# A minibinder along the strand edge of LSm3

An arginine sits in a loop just past a β-strand of U6 snRNA-associated Sm-like protein LSm3, from Saccharomycetales, and a loop, a strand and a helix of a 94-residue minibinder all meet around it. Every structure and binding outcome described here comes from computational prediction, not measurement.

Target sequence: MSESNSTSSEPLDLIRLCLDEQVFVKLRGSREMVGKLHAYDMHCNMVLSDATETIFYTEQDSPEIKSRTKKSDMVFIRGDSVILVSDAANV

Starting binder: NLLSAFRKALGLPLPSPFAIRARRLSPTEIELEFEDADGRTATVTVPIPDIPTKEEIAEVYRELAREARERYGEVGEDIAAALLFILERLRERQ

Modelled complex:
């Protein structure tokens, strides 16, 4: 049984349901982002609007994990940097 | 113009941008920040055309895609398309 490459259908199915919705995106490099999913394609390239990115880091002499945020009106994310996409907890 | 702004951003050695962030600075300008996997960034300010025609958009896309492909290889067309999509959507917001 050739293991179906349903990954393209499975991730695209989940992402398609999130169009125009708030999504949570986990990115490589200790980053995450929340924003409205405006567009995507078959490679999981995505465009988010009104996005808030949180970047986690540590400083050289401290084990404390720190974070900073960056807000953007629109952001393009290349699909090979995406680890996880899910709907954001709405309110 | 858009091509000049894009070429200015290409002046930094960004081998493969994985994120492009856009922020409106004014009714006529947006800031684009390109970031690669190594955390290097390049920032450029781009004028928003008032009302570009379909021909103007197609011409800008063709030039951006060609230059992006030469600079970034096969991912360059995705970058050019993303740039035009972002610019068009931000123009429509104002």
């Amino acid at each position: 049984m050739s293991e179906s490459n349903s990954t393209s259908s499975e991730p695209l199915d989940l992402i398609r349901l999130c169009l125009d919705e708030q999504v949570f995106v986990k990115l490589r490099g200790s980053r995450e982002m929340v924003g409205k999913l405006h567009a995507y394609d078959m490679h999981c390239n995505m465009v988010l609007s009104d996005a808030t990115e949180t970047i986690f880091y540590t400083e050289q002499d401290s084990p404390e994990i720190k974070s900073r945020t960056k807000k953007s009106d629109m952001v393009f994310i290349r699909g090979d940097s995406v680890i996880l996409v899910s709907d954001a907890a709405n309110v | 113009n858009l091509l000049s702004a894009f070429r200015k951003a290409l002046g930094l050695p960004l081998p493969s941008p994985f994120a492009i962030r856009a922020r409106r600075l004014s009714p006529t300008e947006i800031e684009l920040e390109f970031e690669d996997a190594d955390g290097r960034t390049a920032t450029v300010t781009v004028p928003i055309p008032d009302i570009p025609t379909k021909e103007e958009i197609a011409e800008v896309y063709r030039e951006l895609a060609r230059e992006a492909r030469e600079r970034y290889g096969e991912v360059g067309e995705d970058i050019a398309a993303a740039l035009l999509f972002i610019l068009e959507r931000l123009r429509e917001r104002q």

That arginine is target Arg78. The binder's first strand pairs backbone to backbone with the target stretch from Asp73 to Arg78. Its second strand offers glutamates to target Arg31 and Lys70, and its third helix covers a hydrophobic patch around target Val47, Met74 and Phe76. Each design is made from, and compared with, the best so far, called the reference.

## The second strand and third helix

With methionine in place of binder Glu35 and proline in place of Arg93, predicted binding is reduced. In the reference, Glu35 on the second strand forms a salt bridge with target Arg31, and Arg93 on the third helix forms one with target Asp50. The variant cannot be placed reliably. Lost charge pairing or proline's disruption of the helix could be responsible, and neither edit is kept.

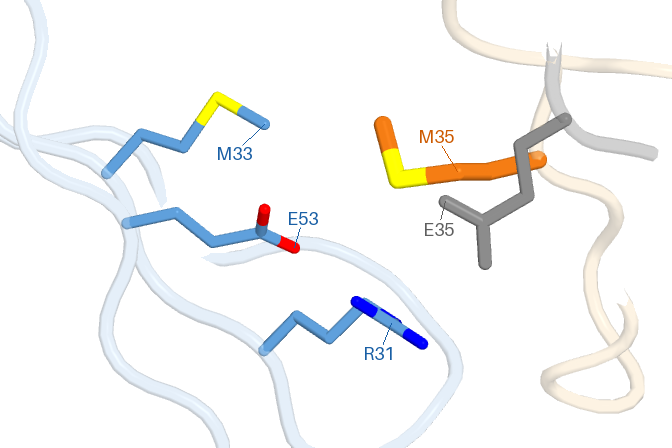
Methionine in place of binder Glu35, with the old side chain gray, the new one orange, and target Arg31, Met33 and Glu53 blue. Each close-up shows one of several predicted models, with close polar atoms joined by dashes; the text goes by what most predictions agree on, which may be fewer bonds.

Tyrosine in place of binder Phe85 is computed to be favorable. The phenylalanine, on the third helix, lies against target His38, Ala39 and Val47. Tyrosine rests on target His38, Val47 and Met74 and adds a hydrogen bond to His38, while binder Ala22 loses its packing against Met74. A ring with a polar tip seems to suit this border of the hydrophobic patch. The design becomes the reference.

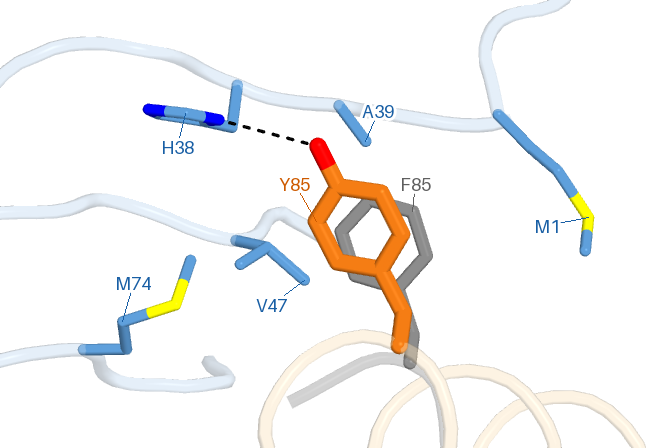
Tyrosine in place of binder Phe85, with target His38, Ala39, Val47 and Met74.

With valine in place of binder Ile86, the modelled interaction gets much weaker. Isoleucine reaches from the third helix to target Met74, whereas the valine design has no dependable bound arrangement. Valine is only one carbon smaller, which suggests that the fit here depends on reach. Ile86 stays.

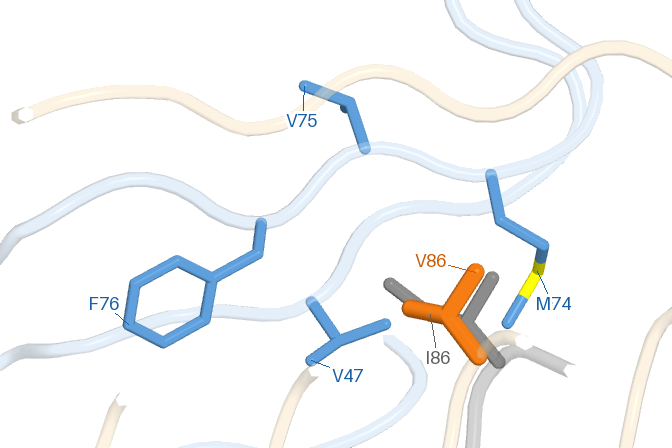
Valine in place of binder Ile86, with target Val47, Met74, Val75 and Phe76.

## A loop, the paired strand and the helix beside it

Valine in place of binder Ile48 improves predicted binding. Neither residue makes a lasting contact with the target from this loop, so the contacts do not explain the gain. Val48 joins Tyr85 in the reference.

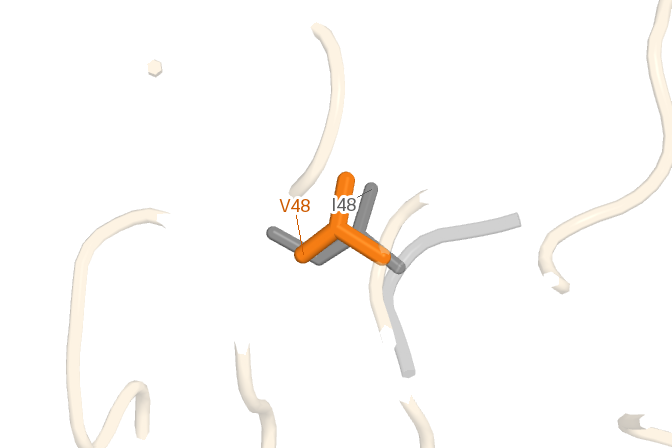
Valine in place of binder Ile48, with no target residue near enough to draw.

Tyrosine in place of binder Ala22 is computed to be strongly unfavorable. This first-strand alanine makes backbone hydrogen bonds with target Asp73 and Met74, and with tyrosine the prediction settles on no clear complex. A large ring may simply have no room where the two strands meet. The reference keeps alanine.

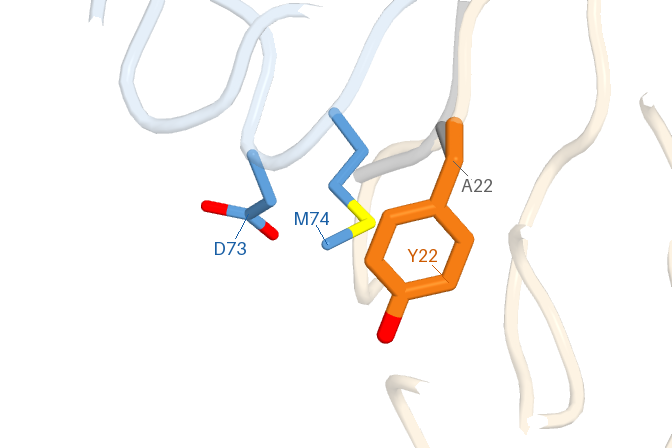
Tyrosine in place of binder Ala22, beside target Asp73 and Met74.

Arginine in place of binder Asp78 leaves predicted binding essentially unchanged. The aspartate, on the third helix, hydrogen-bonds to target Asn45 but sits near the like charge of target Asp41. Arginine instead forms a salt bridge with Asp41 and a hydrogen bond to target His43. Elsewhere, binder Tyr85 gains packing against target His38 and Met74, while binder Ile86 loses it against target Phe76. The gains and losses may cancel, and Asp78 is retained.

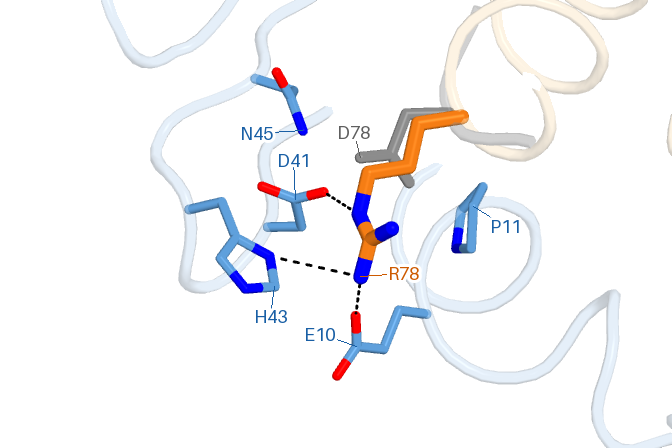
Arginine in place of binder Asp78, with the old binder laid onto the new pose near target Asp41, His43 and Asn45.

With methionine in place of binder Arg23, predicted binding is greatly reduced. This first-strand arginine only grazes target Lys71 and Asp73, yet the variant's position on the target becomes uncertain. Such slight contacts do not account for so large a loss. The edit is dropped.

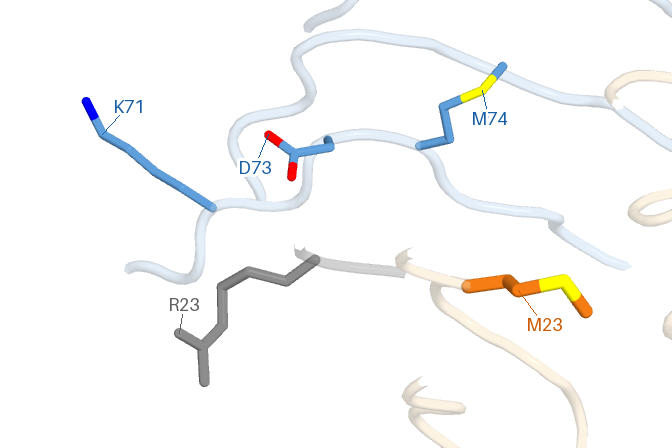
Methionine in place of binder Arg23, with the variant laid onto the earlier pose beside target Lys71, Asp73 and Met74.

Valine in place of binder Ala22 makes the modelled interaction much weaker. The backbone hydrogen bonds to target Asp73 and Met74 survive, so lost pairing is not the evident cause. Valine usually suits a strand, but both it and tyrosine fare badly here, suggesting that the space fits only a small side chain. Ala22 remains.

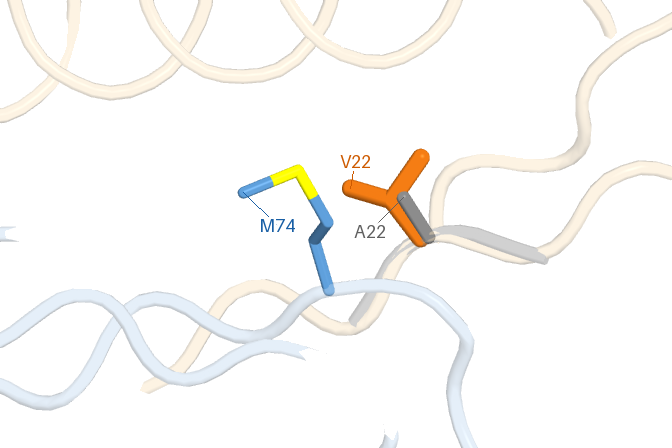
Valine in place of binder Ala22, next to target Met74.

Isoleucine in place of binder Arg24 is computed to be about neutral. The backbone at this first-strand position hydrogen-bonds to target Asp73 in both designs, and isoleucine adds packing against the same residue. The useful contact probably belongs to the main chain, which would explain why such different side chains perform alike. The reference stands.

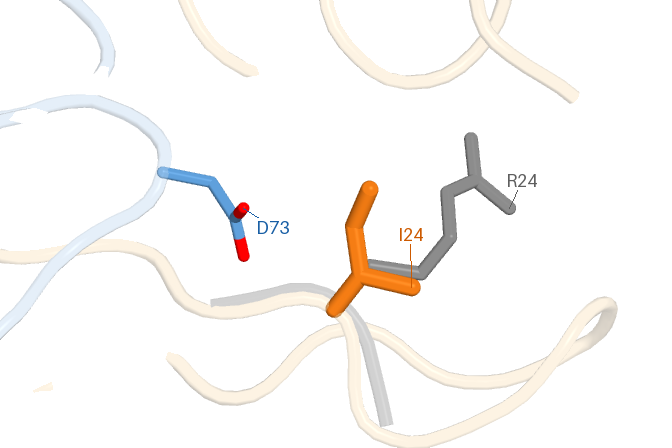
Isoleucine in place of binder Arg24, next to target Asp73.

Valine in place of binder Ile86, now in a design carrying Val48, again reduces predicted binding sharply. In this reference, isoleucine nestles among target Val47, Met74, Val75 and Phe76, while valine only brushes Met74 and Phe76. Binder Asp78 also loses its hydrogen bond to target Asn45 and its proximity to Asp41, and binder Arg89 gains contact with target His38. The shorter side chain appears to underfill the patch, and it is not kept.

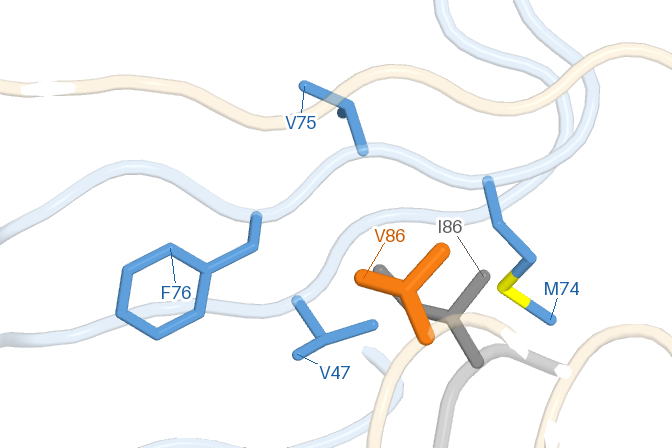
Valine in place of binder Ile86, shown with target Val47, Met74, Val75 and Phe76.

Alanine in place of binder Ile20, together with histidine in place of Arg93, is computed to be very unfavorable. On the first strand, alanine preserves the backbone pairing with target Phe76 but loses isoleucine's packing against it. On the helix, histidine replaces neither the salt bridge to target Asp50 nor the hydrogen bond to the backbone of target Asp73. Binder Ser16 and Pro17 also lose hydrogen bonds to target Arg78. The cost cannot be assigned to either edit, and both are discarded.

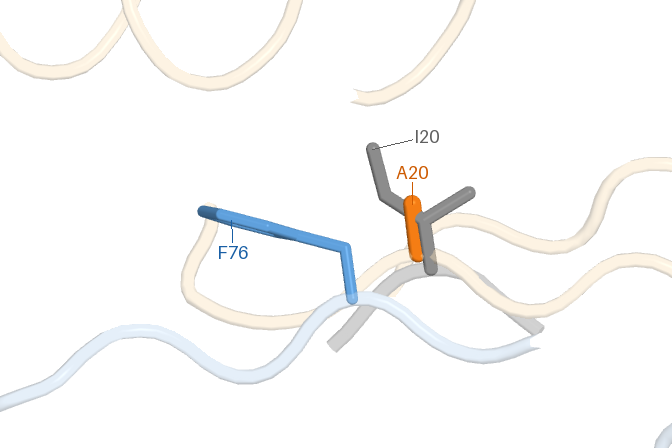
Alanine in place of binder Ile20, beside target Phe76.

With asparagine in place of binder Ile20, the modelled interaction gets far weaker. Isoleucine both pairs with and leans against target Phe76, while the variant yields no trustworthy placement. Asparagine and alanine each remove hydrophobic bulk, so a plausible reading is that the target's ring needs a substantial nonpolar neighbor. Ile20 stays.

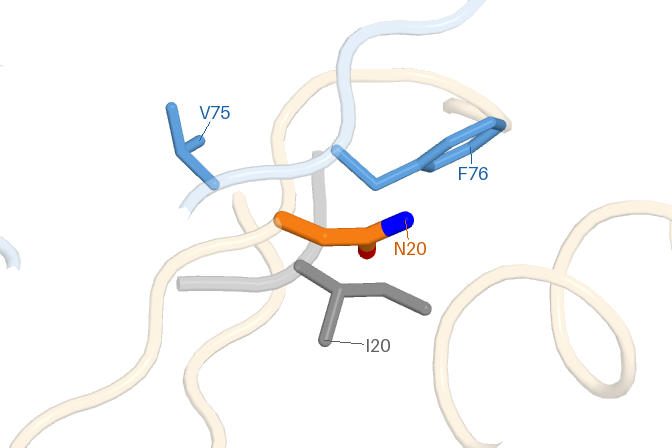
Asparagine in place of binder Ile20, with the variant laid onto the earlier pose beside target Val75 and Phe76.

## Around target Arg78

With glutamate in place of binder Ala37 and arginine in place of binder Val75, predicted binding is improved. The loop alanine has no persistent target contact, whereas glutamate forms a salt bridge with target Arg78. On the third helix, arginine keeps valine's packing against target Arg78 and adds a salt bridge to target Asp80. Each new residue also lies near a like charge, Glu37 near Asp80 and Arg75 near Arg78, but the attractions seem to prevail. Their separate contributions are unknown, and both enter the reference.

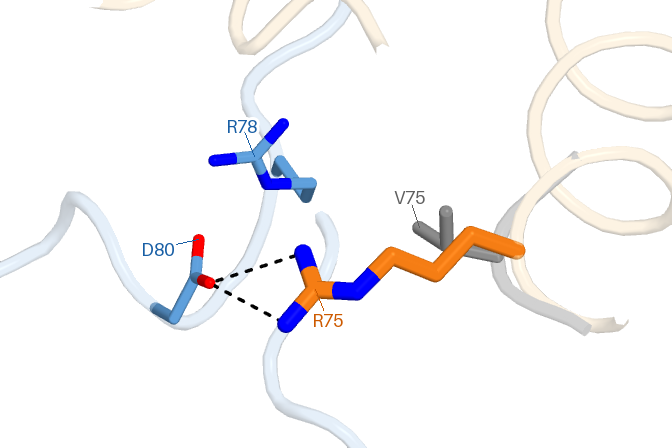
Arginine in place of binder Val75, with target Arg78 and Asp80.

Valine in place of binder Phe18 is computed to be unfavorable. The first-strand phenylalanine spreads across target Arg31, Arg78 and Ser81. Valine keeps the backbone pairing and packing with Arg78 but no longer reaches the others. Binder Glu37 gains packing against Arg78, and binder Ser16 loses its backbone hydrogen bond to it. The broad ring probably covers this surface better, and Phe18 is retained.

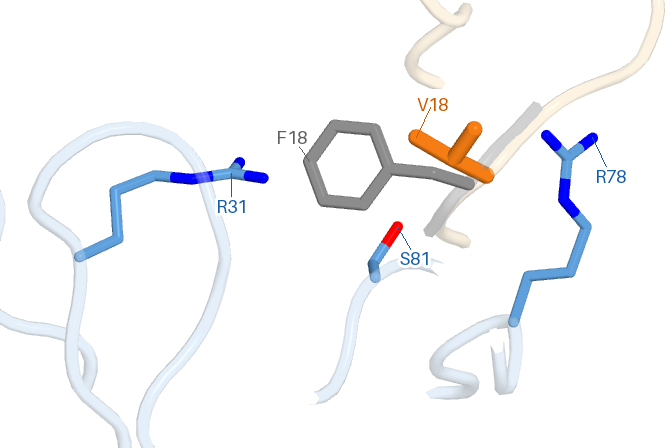
Valine in place of binder Phe18, with target Arg31, Arg78 and Ser81.

Combining valine in place of binder Phe18 with glutamine in place of Ile57 also weakens the modelled interaction. The contacts around target Arg78 change as they do with valine alone, and binder Ala22 regains packing against target Met74. Position 57, on the second helix, has no consistent target contact with either side chain. Losing the ring could be enough to explain the outcome, and neither edit carries forward.

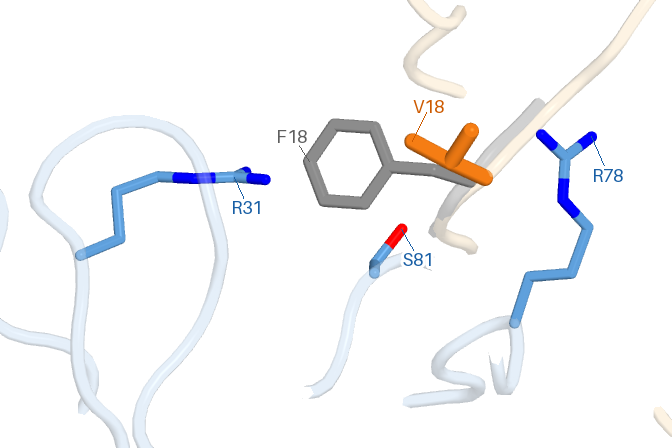
Valine in place of binder Phe18 in the combined design, with target Arg31, Arg78 and Ser81.

With alanine in place of binder Ser16, predicted binding is about the same. This loop residue loses its side-chain hydrogen bond to target Arg78 but keeps the one from its backbone. The hydroxyl seems to add little, perhaps because water can stand in for it. The reference keeps serine.

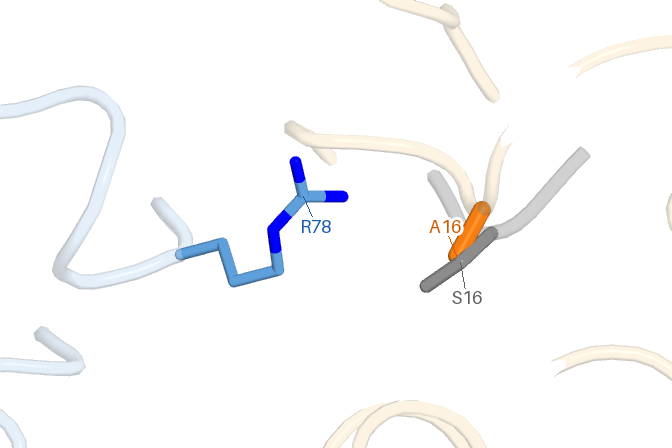
Alanine in place of binder Ser16, next to target Arg78.

## The binder's strands and their connecting loop

Glutamate in place of binder Thr28 reduces predicted binding. Neither side chain engages the target steadily from this loop, so the contacts leave the loss unexplained. Thr28 stays.

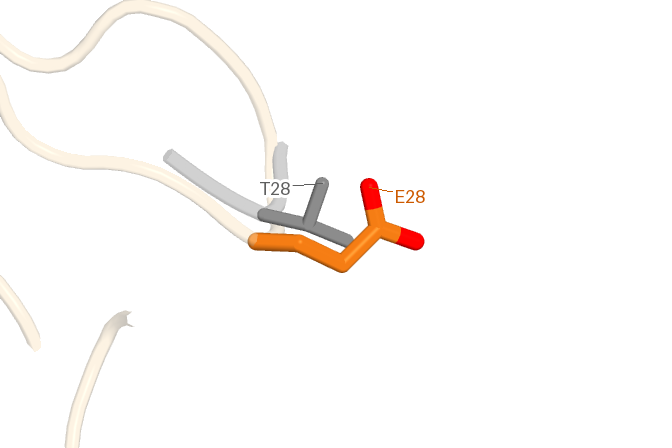
Glutamate in place of binder Thr28, with no target residue close enough to show.

With glutamine in place of binder Arg23, the modelled interaction gets weaker. Glutamine gains a hydrogen bond to the backbone of target Asp73, where arginine only skims target Lys71 and Asp73. Both glutamine and methionine remove a positive charge, which may matter for longer-range attraction or for the binder's own fold, though the contacts establish neither. Arg23 remains.

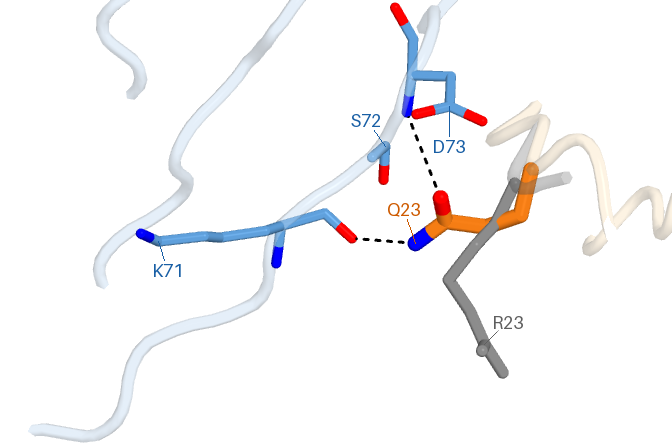
Glutamine in place of binder Arg23, with target Lys71, Ser72 and Asp73.

Arginine in place of binder Glu35 is computed to be strongly unfavorable. The second strand loses its salt bridge to target Arg31 and now presents a positive charge to target Arg31 and Lys70. Binder Ser16 also loses its backbone hydrogen bond to target Arg78. This basic patch appears to prefer an acid, consistent with the earlier design containing methionine here, and repulsion probably adds to the cost. The edit is not kept.

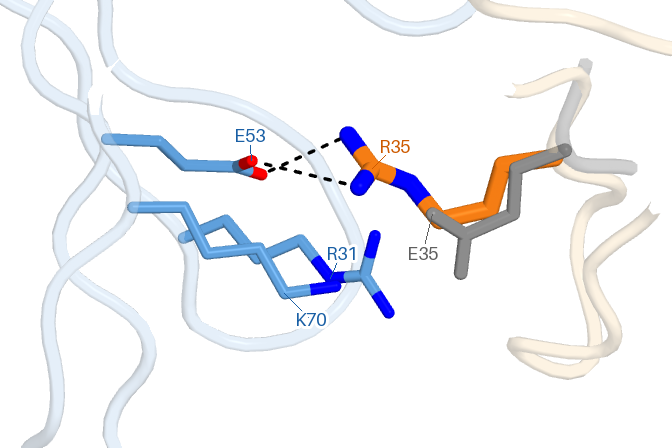
Arginine in place of binder Glu35, with target Arg31, Glu53 and Lys70.

## The whole interface

The best design carries glutamate in place of Ala37, valine in place of Ile48, arginine in place of Val75 and tyrosine in place of Phe85. Its predicted binding is greatly improved over the start, and its interface is modelled with confidence.

Final binder: NLLSAFRKALGLPLPSPFAIRARRLSPTEIELEFEDEDGRTATVTVPVPDIPTKEEIAEVYRELAREARERYGERGEDIAAALLYILERLRERQ

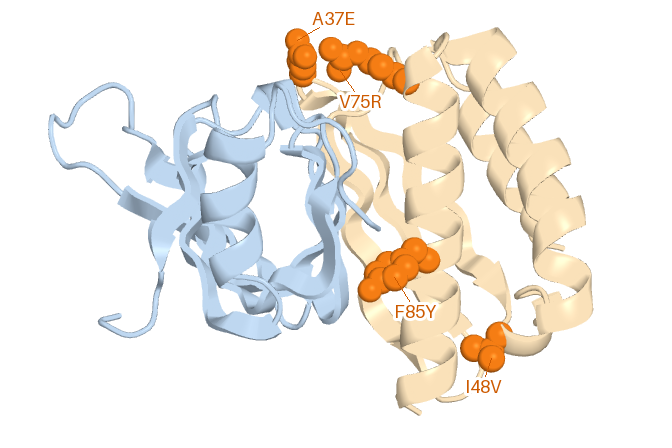
The final complex, with the target pale blue, the binder pale orange and the side chains that differ from the start as orange spheres.

The predictions favor a binder strand paired with the target from Asp73 to Arg78, carrying a broad aromatic ring at binder position 18, a substantial hydrophobic side chain at 20 and a small one at 22. On the helix, they favor isoleucine at 86 to fill the patch around target Met74 and Phe76, and tyrosine at 85 to hydrogen-bond with target His38.

Around this core, they favor complementary charges: binder Glu35 facing target Arg31, and binder Glu37 and Arg75, taken together, facing target Arg78 and Asp80. Binder Arg23, Thr28 and Val48 are preferred for reasons the contacts do not reveal, while positions 16, 24 and 78 tolerate the replacements tried. The changes to avoid, according to the predictions, are shrinking the hydrophobic side chains at 18, 20 and 86, enlarging position 22, removing the charge at 23 and placing a positive charge at 35.